The target was ferrous iron transport protein A from Bacillota.

Target sequence: MPLSMVNPGQSVILKSIRWGSKLRKKLYDMGLTEGVKITVISDNINGAFIINVRGSRVVLGSSLTNQIIVDVI

Starting binder, a nanobody (VHH) numbered sequentially along its chain: QVKLQQSGGGLVQPGGSLRLSCAASESISSKYPVGWYRQAPGNQRELVATINRHGITDYADSVKGRFTISRDNAKNTVYLQMNNLEPGDTAVYYCNLPLSTSSGRAQQYWGQGTQVTVSS

Computed backbone of the complex, before any changes:
């Protein structure tokens, strides 16, 4: 399912990224690689997510959260 | 236990319209994201449309501009309005409600499925 459908407080595993190679490379450089655990900390009314990945907090806009495909744990 | 009751499918001619309904047994559809998926014979289930808990919608490119997801909070019901239907839209449509359990685990709830058939 897309990351945008994950509720705050849940942890999931990154499966794939749907968009083109430039977006995928950018997200990979931030540590968002296949098999990484993502914990959703919060979201806001604009659909931006605060996540924990590899021990760091990252802010993702709504356009990115729709394109990151995850598996539920 | 949440139950999702689907309705509104059927047989329609190309260019026609249908509205699918997904009613939740509890008033939770307005608090959580809801997704519509479809599965044609021999294919994997694919995401069609989502509405998040803030009302932000997203669509698969193949249906953008033709399908509209909406939510009626008073009825605990999510809708998929499907316009200008094409034979390629023929599938079983499922609504999906991903919930957190009290233990913090993700739980996915699925409707029973609604057949949509667009005759060529």
């Amino acid at each position: 399912m897309p990351l945008s459908m994950v509720n705050p407080g849940q942890s999931v595993i990154l499966k794939s990224i749907r968009w083109g190679s430039k977006l995928r490379k950018k997200l990979y450089d931030m540590g968002l690689t296949e098999g990484v655990k993502i914990t959703v900390i919060s979201d806001n009314i604009n659909g931006a997510f605060i996540i924990n990945v590899r021990g760091s907090r990252v802010v993702l806009g709504s356009s990115l959260t729709n394109q990151i495909i995850v598996d539920v744990i | 236990q949440v139950k999702l009751q689907q309705s509104g499918g059927g047989l329609v001619q190309p260019g026609g319209s249908l509205r699918l309904s997904c009613a939740a047994s509890e008033s939770i559809s307005s608090k959580y994201p809801v997704g519509w998926y479809r599965q044609a014979p021999g294919n994997q289930r694919e995401l069609v449309a989502t509405i998040n808990r803030h009302g932000i919608t997203d669509y698969a490119d193949s249906v953008k501009g033709r399908f509209t997801i909406s939510r009626d909070n008073a009825k605990n019901t999510v809708y998929l309005q499907m316009n200008n239907l094409e034979p390629g839209d023929t599938a079983v449509y499922y609504c999906n409600l991903p919930l957190s359990t009290s233990s913090g685990r993700a739980q996915q709830y699925w409707g029973q499925g609604t057949q949509v058939t667009v005759s060529s």

All structures and binding effects described here were predicted by computation, and none was measured.

## Step 1: Positions 52, 58 and 98

The starting binder received Asn52Leu and Asp58Asn in CDR2 and Pro98Val in CDR3. Asn52 had grazed target Ser4 and Gly47, Asp58 had rested on target Asn66, and Pro98 had lain against target Met1 and Met5, its backbone hydrogen-bonded to Asn7.

The variant was predicted to bind better and became the running best. Leu52 met target Ser4 and Met5, Asn58 hydrogen-bonded to target Asn66, Val98 kept the proline's contacts, and binder Gln108 reached target Met1. Fuller nonpolar cover of the methionines may have helped, although no mutation could be credited individually.

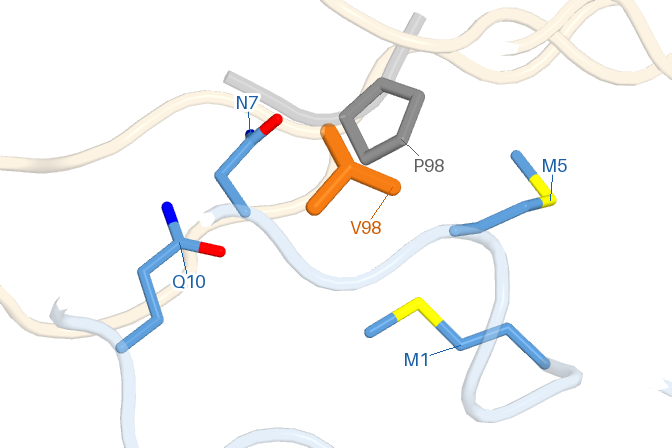
Pro98Val near target Met1, Met5, Asn7 and Gln10, with the old side chain in gray, the new one in orange and target residues in blue. Throughout, dashed lines are the polar contacts of just the one model drawn; only those that persist from model to model count as bonds in the text.

## Step 2: Positions 54, 98 and 104

His54Glu, Val98Ile and Gly104Asp were introduced together. His54 had hydrogen-bonded to target Asp43 and the Asn44 backbone and touched Ile45. Val98 had covered target Met1 and Met5, and Gly104 had skimmed target Gly9, Gln10 and Ser11.

Predicted binding was far worse, and no reliable pose emerged. Glu54 would have put a negative charge near target Asp43, so repulsion was plausible, but the other mutations could also have contributed.

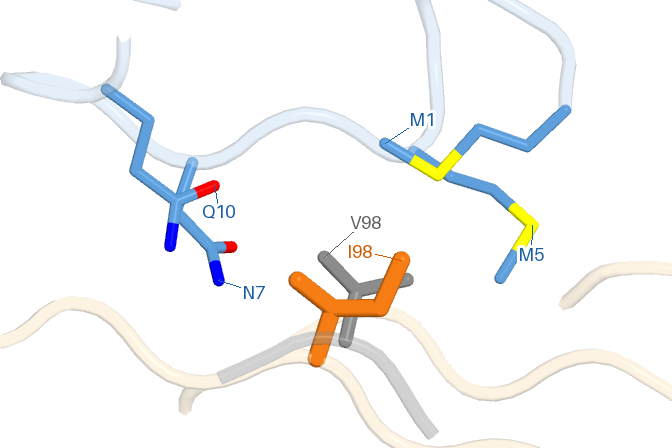
Val98Ile with target Met1, Met5, Asn7 and Gln10.

## Step 3: Positions 98, 100 and 106

CDR3 received Val98Leu, Ser100Gly and Ala106Val. Val98 had contacted target Met1, Met5 and Asn7, Ser100 had hydrogen-bonded to target Gln10, and Ala106 had sat against target Gln10 and Val72.

This combination was predicted to bind worse than the running best. Leu98 kept the methionines but lost the backbone hydrogen bond to target Asn7, and Gly100 only brushed target Asn7 and Gln10. These losses apparently outweighed new links from binder Val106, Arg53 and Gly104 to target Met1, Asn7 and Ser11, respectively.

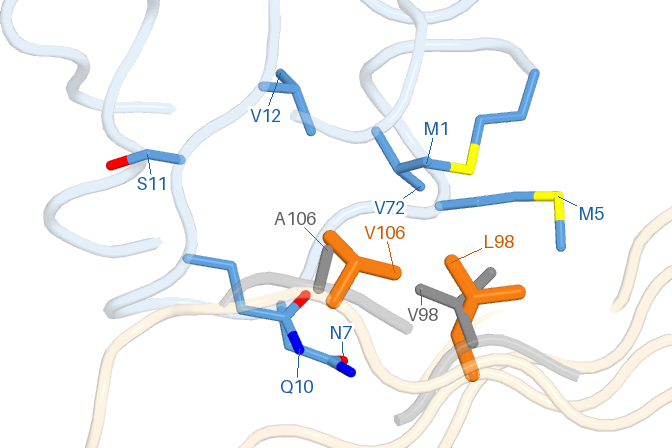
Ala106Val and Val98Leu among target residues including Met1, Met5, Gln10 and Val72.

## Step 4: Positions 35 and 108

Gly35Lys in CDR1 was paired with Gln108Asn in CDR3. Gly35 had made marginal contact with target Met5, while Gln108 had leaned on target Met1.

The pair was predicted to bind far worse and could not be placed with confidence. A long, charged lysine may have fitted poorly beside the nonpolar methionine, and the shorter asparagine may have fallen short of its partner.

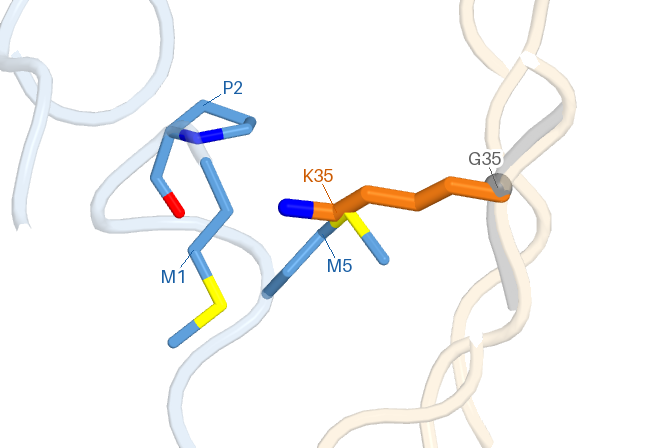
Gly35Lys laid onto the earlier design's pose, with target Met1, Pro2 and Met5.

## Step 5: Position 52

Leu52Val shortened a binder side chain that had rested against target Ser4 and Met5.

With this mutation alone, the design was predicted to bind better, and it became the running best. Val52 retained only the Met5 contact, and binder Asn58 settled against target Asn66. A compact hydrophobic residue probably covered the methionine adequately while letting CDR2 seat more comfortably.

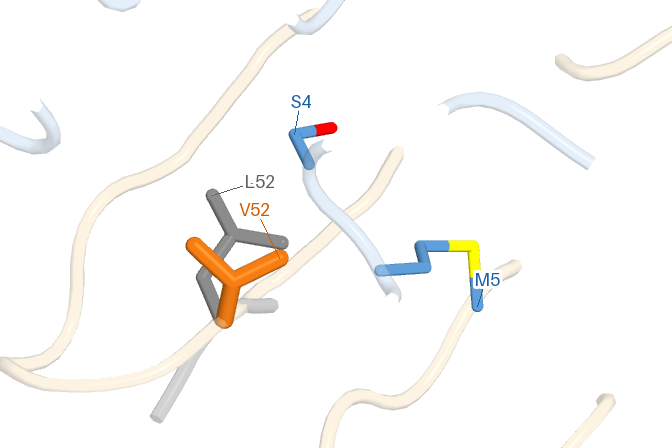
Leu52Val beside target Ser4 and Met5.

## Step 6: Position 53

Arg53Gln replaced a CDR2 arginine that had touched target Pro8 and formed a salt bridge with target Asp43.

The mutant was predicted to bind worse. Gln53 stayed against Pro8 and hydrogen-bonded to target Asn7, but the salt bridge disappeared, as did the hydrogen bond between binder Asn58 and target Asn66. A neutral amide seemed unable to make up for the lost charge pairing.

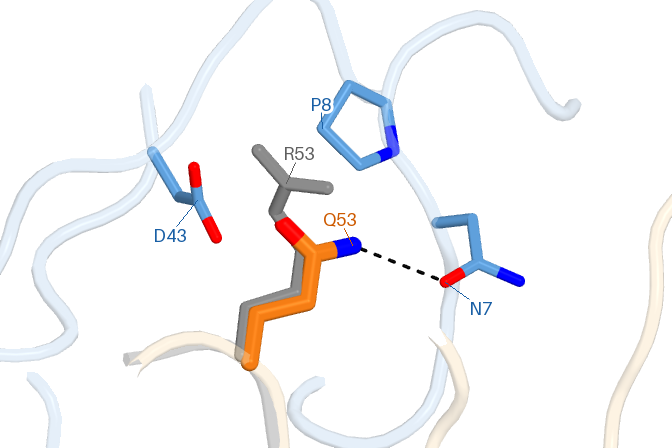
Arg53Gln with target Asn7, Pro8 and Asp43.

## Step 7: Positions 32 and 106

Tyr32Asn and Ala106Val altered two lightly engaged residues. Tyr32 had grazed target Asn7, and Ala106 had by now only just reached target Met1, Gln10 and Val72.

Better binding was predicted, and both mutations entered the running best. Val106 nestled against Met1, Gln10 and Val72, whereas Asn32 had no persistent partner. The larger nonpolar group at 106 offered a likely explanation, but it was not tested alone and had also been part of the unsuccessful step 3.

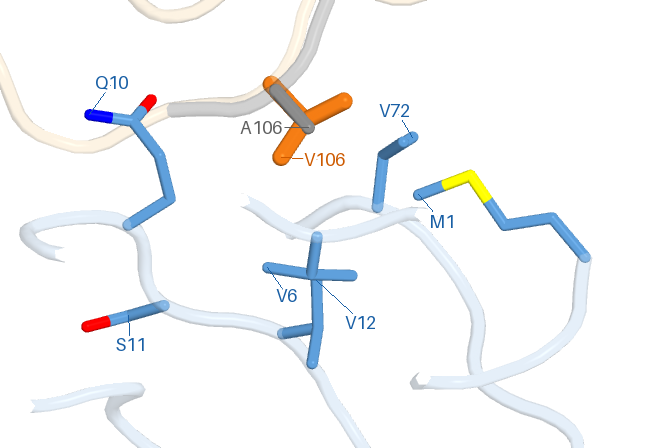
Ala106Val among target residues including Met1, Gln10 and Val72.

## Step 8: Positions 31, 58 and 105

This step combined Lys31Val, Asn58Asp and Arg105Leu. The Lys31 backbone had hydrogen-bonded to target Asn7, Asn58 had lain against target Asn66, and Arg105 had brushed target Gln10 and Ile73.

The design was predicted to bind far worse, with no dependable pose from which to read a cause. Each mutation made the binder's net charge more negative, which may have mattered, as may a change in loop shape.

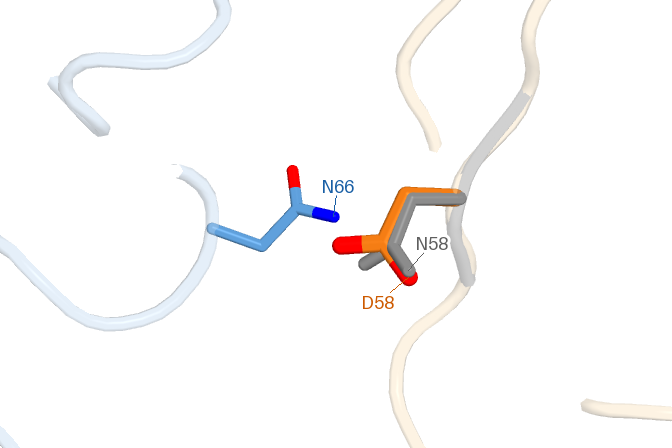
Asn58Asp superimposed on the earlier design's pose, beside target Asn66.

## Step 9: Positions 100 and 101

Ser100Arg and Thr101Gly changed neighbors in CDR3. Both had engaged target Gln10, Ser100 by close contact and Thr101 through a backbone hydrogen bond.

Together they were predicted to make binding worse. Arg100 lay against target Asn7 instead, and Gly101 scarcely reached Gln10, although the backbone of binder Leu99 gained a hydrogen bond to Asn7. A bulky residue followed by a flexible glycine probably loosened the loop's hold on Gln10.

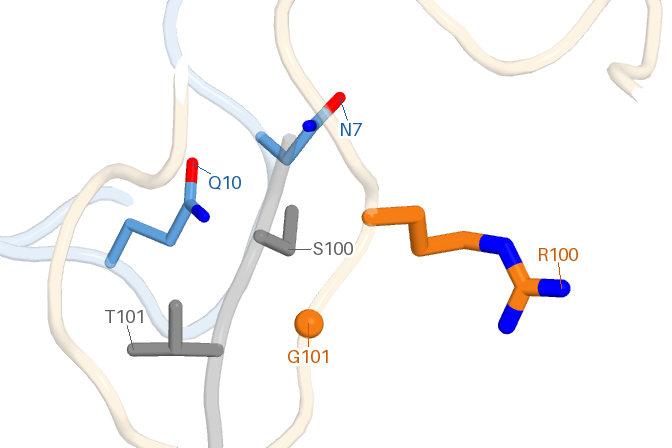
Ser100Arg and Thr101Gly with target Asn7 and Gln10.

## Step 10: Positions 33, 50 and 100

The mutations were Pro33Ala, Thr50Ile and Ser100Thr. Pro33 had sat against target Met5 and Asn7, Thr50 against target Met5, and Ser100 against target Gln10.

Modest as the changes looked, the variant was predicted to bind far worse, and its placement was uncertain. Removing the proline ring while enlarging residue 50 may have distorted the surface that received Met5.

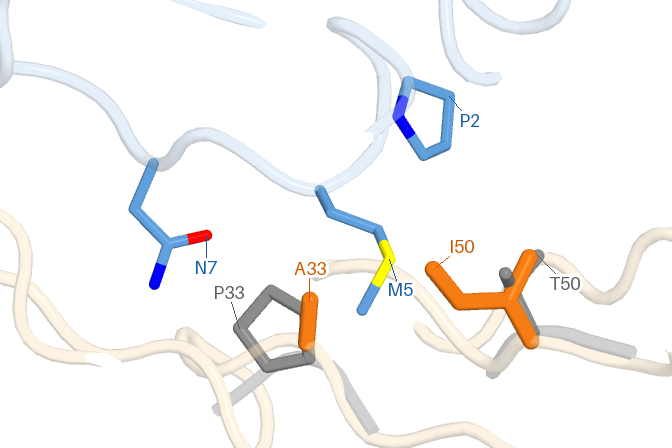
Thr50Ile and Pro33Ala laid onto the earlier design's pose, with target Pro2, Met5 and Asn7.

## Step 11: Positions 54, 101 and 104

His54Leu was accompanied by Thr101Gln and Gly104Gln. His54 had touched target Ile45, while the backbones of Thr101 and Gly104 had hydrogen-bonded to target Gln10 and Ser11, respectively.

Far worse binding was predicted. Leu54 contacted target Asn44 and Ile45, and Gln104 preserved the bond to Ser11. However, Gln101 lost the bond to target Gln10, and binder Ser100 also let go of that residue. Weaker engagement of Gln10 may have contributed, though the contacts did not fully explain so large a drop.

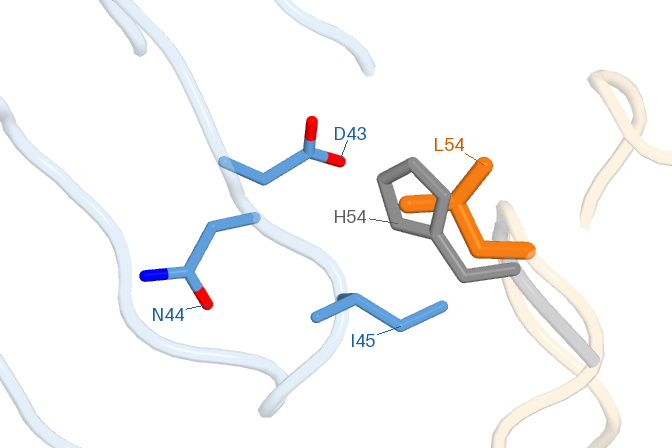
His54Leu beside target Asp43, Asn44 and Ile45.

## Step 12: Positions 33, 56 and 58

Pro33Arg, Ile56Val and Asn58Asp were made together. Pro33 had contacted target Met5 and Asn7, Ile56 target Asn46, and Asn58 target Asn66.

Relative to the running best, this design was predicted to bind far worse. Arg33 was nonetheless well connected, hydrogen-bonding to target Asn7 and the Ser4 and Val6 backbones and forming a salt bridge with Asp43. Asp58 hydrogen-bonded to target Asn66, while Val56 merely grazed target Ile45. Meanwhile, binder Val52 came away from target Met5, and binder Arg53 lost its packing against target Pro8 and Asp43. The new arginine may have won its contacts by displacing CDR2.

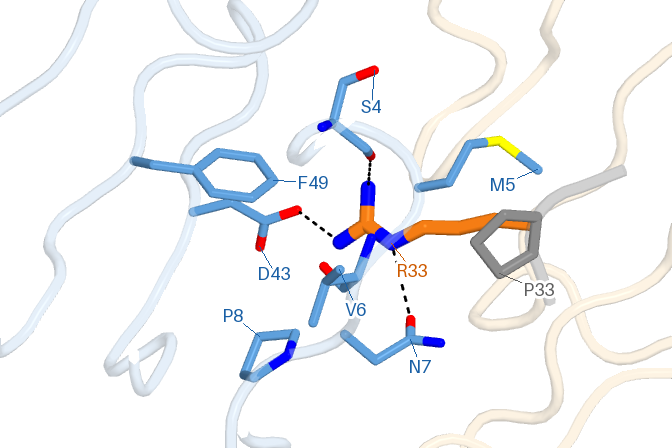
Pro33Arg among target residues including Ser4, Met5, Val6, Asn7 and Asp43.

## Step 13: Positions 33, 58 and 98

Pro33Gly was combined with two reversions, Asn58Asp and Val98Pro. Pro33 had rested on target Met5 and Asn7, Asn58 on target Asn66, and Val98 on target Met1 and Met5.

The resulting nanobody was predicted to bind far worse. Asp58 and Pro98 kept those partners, but Gly33 hardly met Met5 or Asn7. New contacts from binder Val52 to target Ser4 and from binder Ser100 to target Gln10 did not compensate. Losing the ring's bulk and rigidity at 33 was a plausible cause, though inseparable from the reversions.

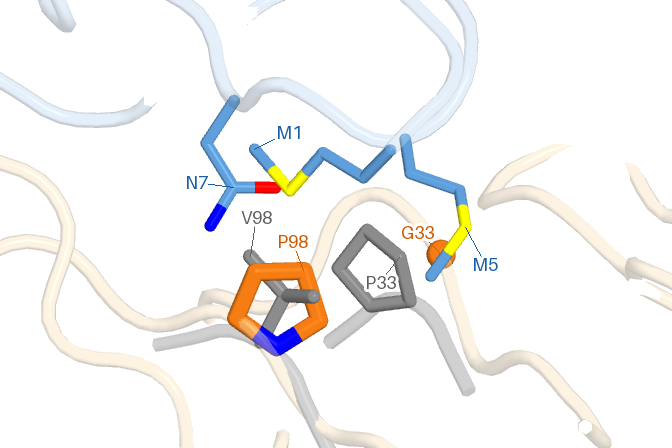
Val98Pro and Pro33Gly with target Met1, Met5 and Asn7.

## Step 14: Positions 33 and 35

CDR1 received Pro33Glu and Gly35Tyr. Pro33 had lain against target Met5 and Asn7, with Gly35 at the fringe of Met5.

Binding was predicted to be far worse, and the complex had no trustworthy arrangement. The space around Met5 may have been too nonpolar for a carboxylate, too tight for an aromatic ring, or both.

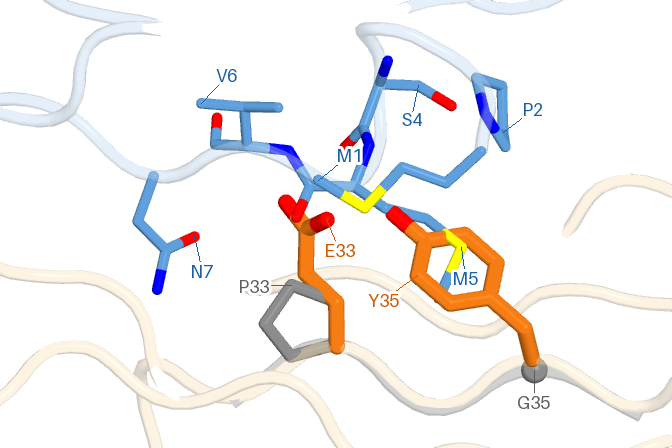
Pro33Glu and Gly35Tyr superimposed on the earlier design's pose, near target residues including Met1, Met5 and Asn7.

## Step 15: Positions 34 and 100

Val34Gln and Ser100Asn were tested as a pair. Val34 had only skimmed target Met5, whereas Ser100 had sat against target Gln10.

The variant was predicted to bind worse. Gln34 remained peripheral, and Asn100 kept Gln10 while adding a hydrogen bond to target Asn7, but binder Val98 lost target Met1. Residue 34 usually points into a nanobody's core, so a polar replacement may have disturbed the neighboring loops.

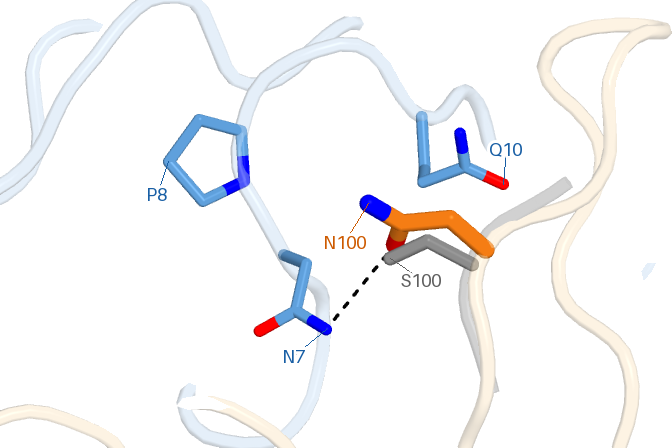
Ser100Asn with target Asn7, Pro8 and Gln10.

## Step 16: Position 31

Lys31Val was made alone, at a CDR1 residue whose backbone had hydrogen-bonded to target Asn7.

The mutant was predicted to bind far worse and yielded no reliable pose, so this mutation could have sufficed to explain step 8. Because the original contact used the backbone, the effect was probably indirect, perhaps through loss of charge or a loop shape unsuited to β-branched valine.

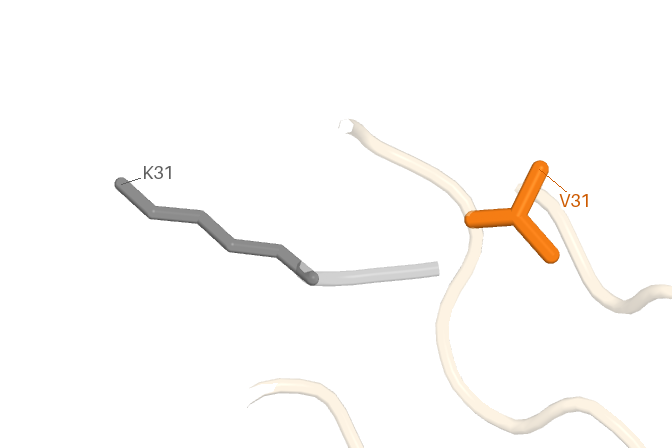
Lys31Val laid onto the earlier design's pose, with no target residue close enough to be drawn.

## The final design and what the predictions favored

The best design overall came from step 7. It carried Tyr32Asn, Asn52Val, Asp58Asn, Pro98Val and Ala106Val, had a confidently modelled interface, and was predicted to bind far better than the starting nanobody.

Final sequence: QVKLQQSGGGLVQPGGSLRLSCAASESISSKNPVGWYRQAPGNQRELVATIVRHGITNYADSVKGRFTISRDNAKNTVYLQMNNLEPGDTAVYYCNLVLSTSSGRVQQYWGQGTQVTVSS

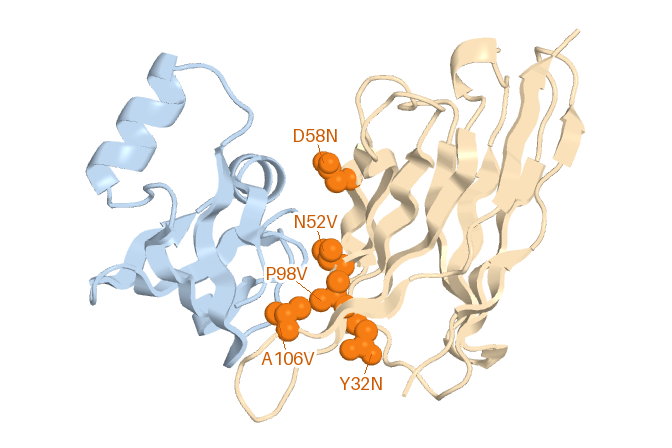
The whole final complex, with the target in pale blue, the binder in pale orange and side chains that differ from the start as orange spheres.

The predictions favored compact, largely nonpolar side chains around the target's N-terminal methionines. Binder Pro33, Thr50, Val52 and Val98 surrounded target Met5, binder Val98, Val106 and Gln108 covered target Met1, and framework Leu47 met target Pro2. Valine over leucine at 52 was the only gain shown in isolation.

Around this patch, they favored a positive Arg53 opposite target Asp43 and retention of Lys31, each supported by a single mutation. Evidence from combined mutations supported keeping binder His54, Ile56 and Asn58 against target Ile45, Asn46 and Asn66, and the small Ser100, Thr101 and Gly104 along target Gln10 and Ser11.

The predictions disfavored designs that replaced binder Pro33, crowded target Met5 with large or charged groups, placed an acid near target Asp43, or drew CDR3 away from target Gln10, although these changes were always tested alongside others. New hydrogen bonds did not rescue predicted binding when established contacts were lost.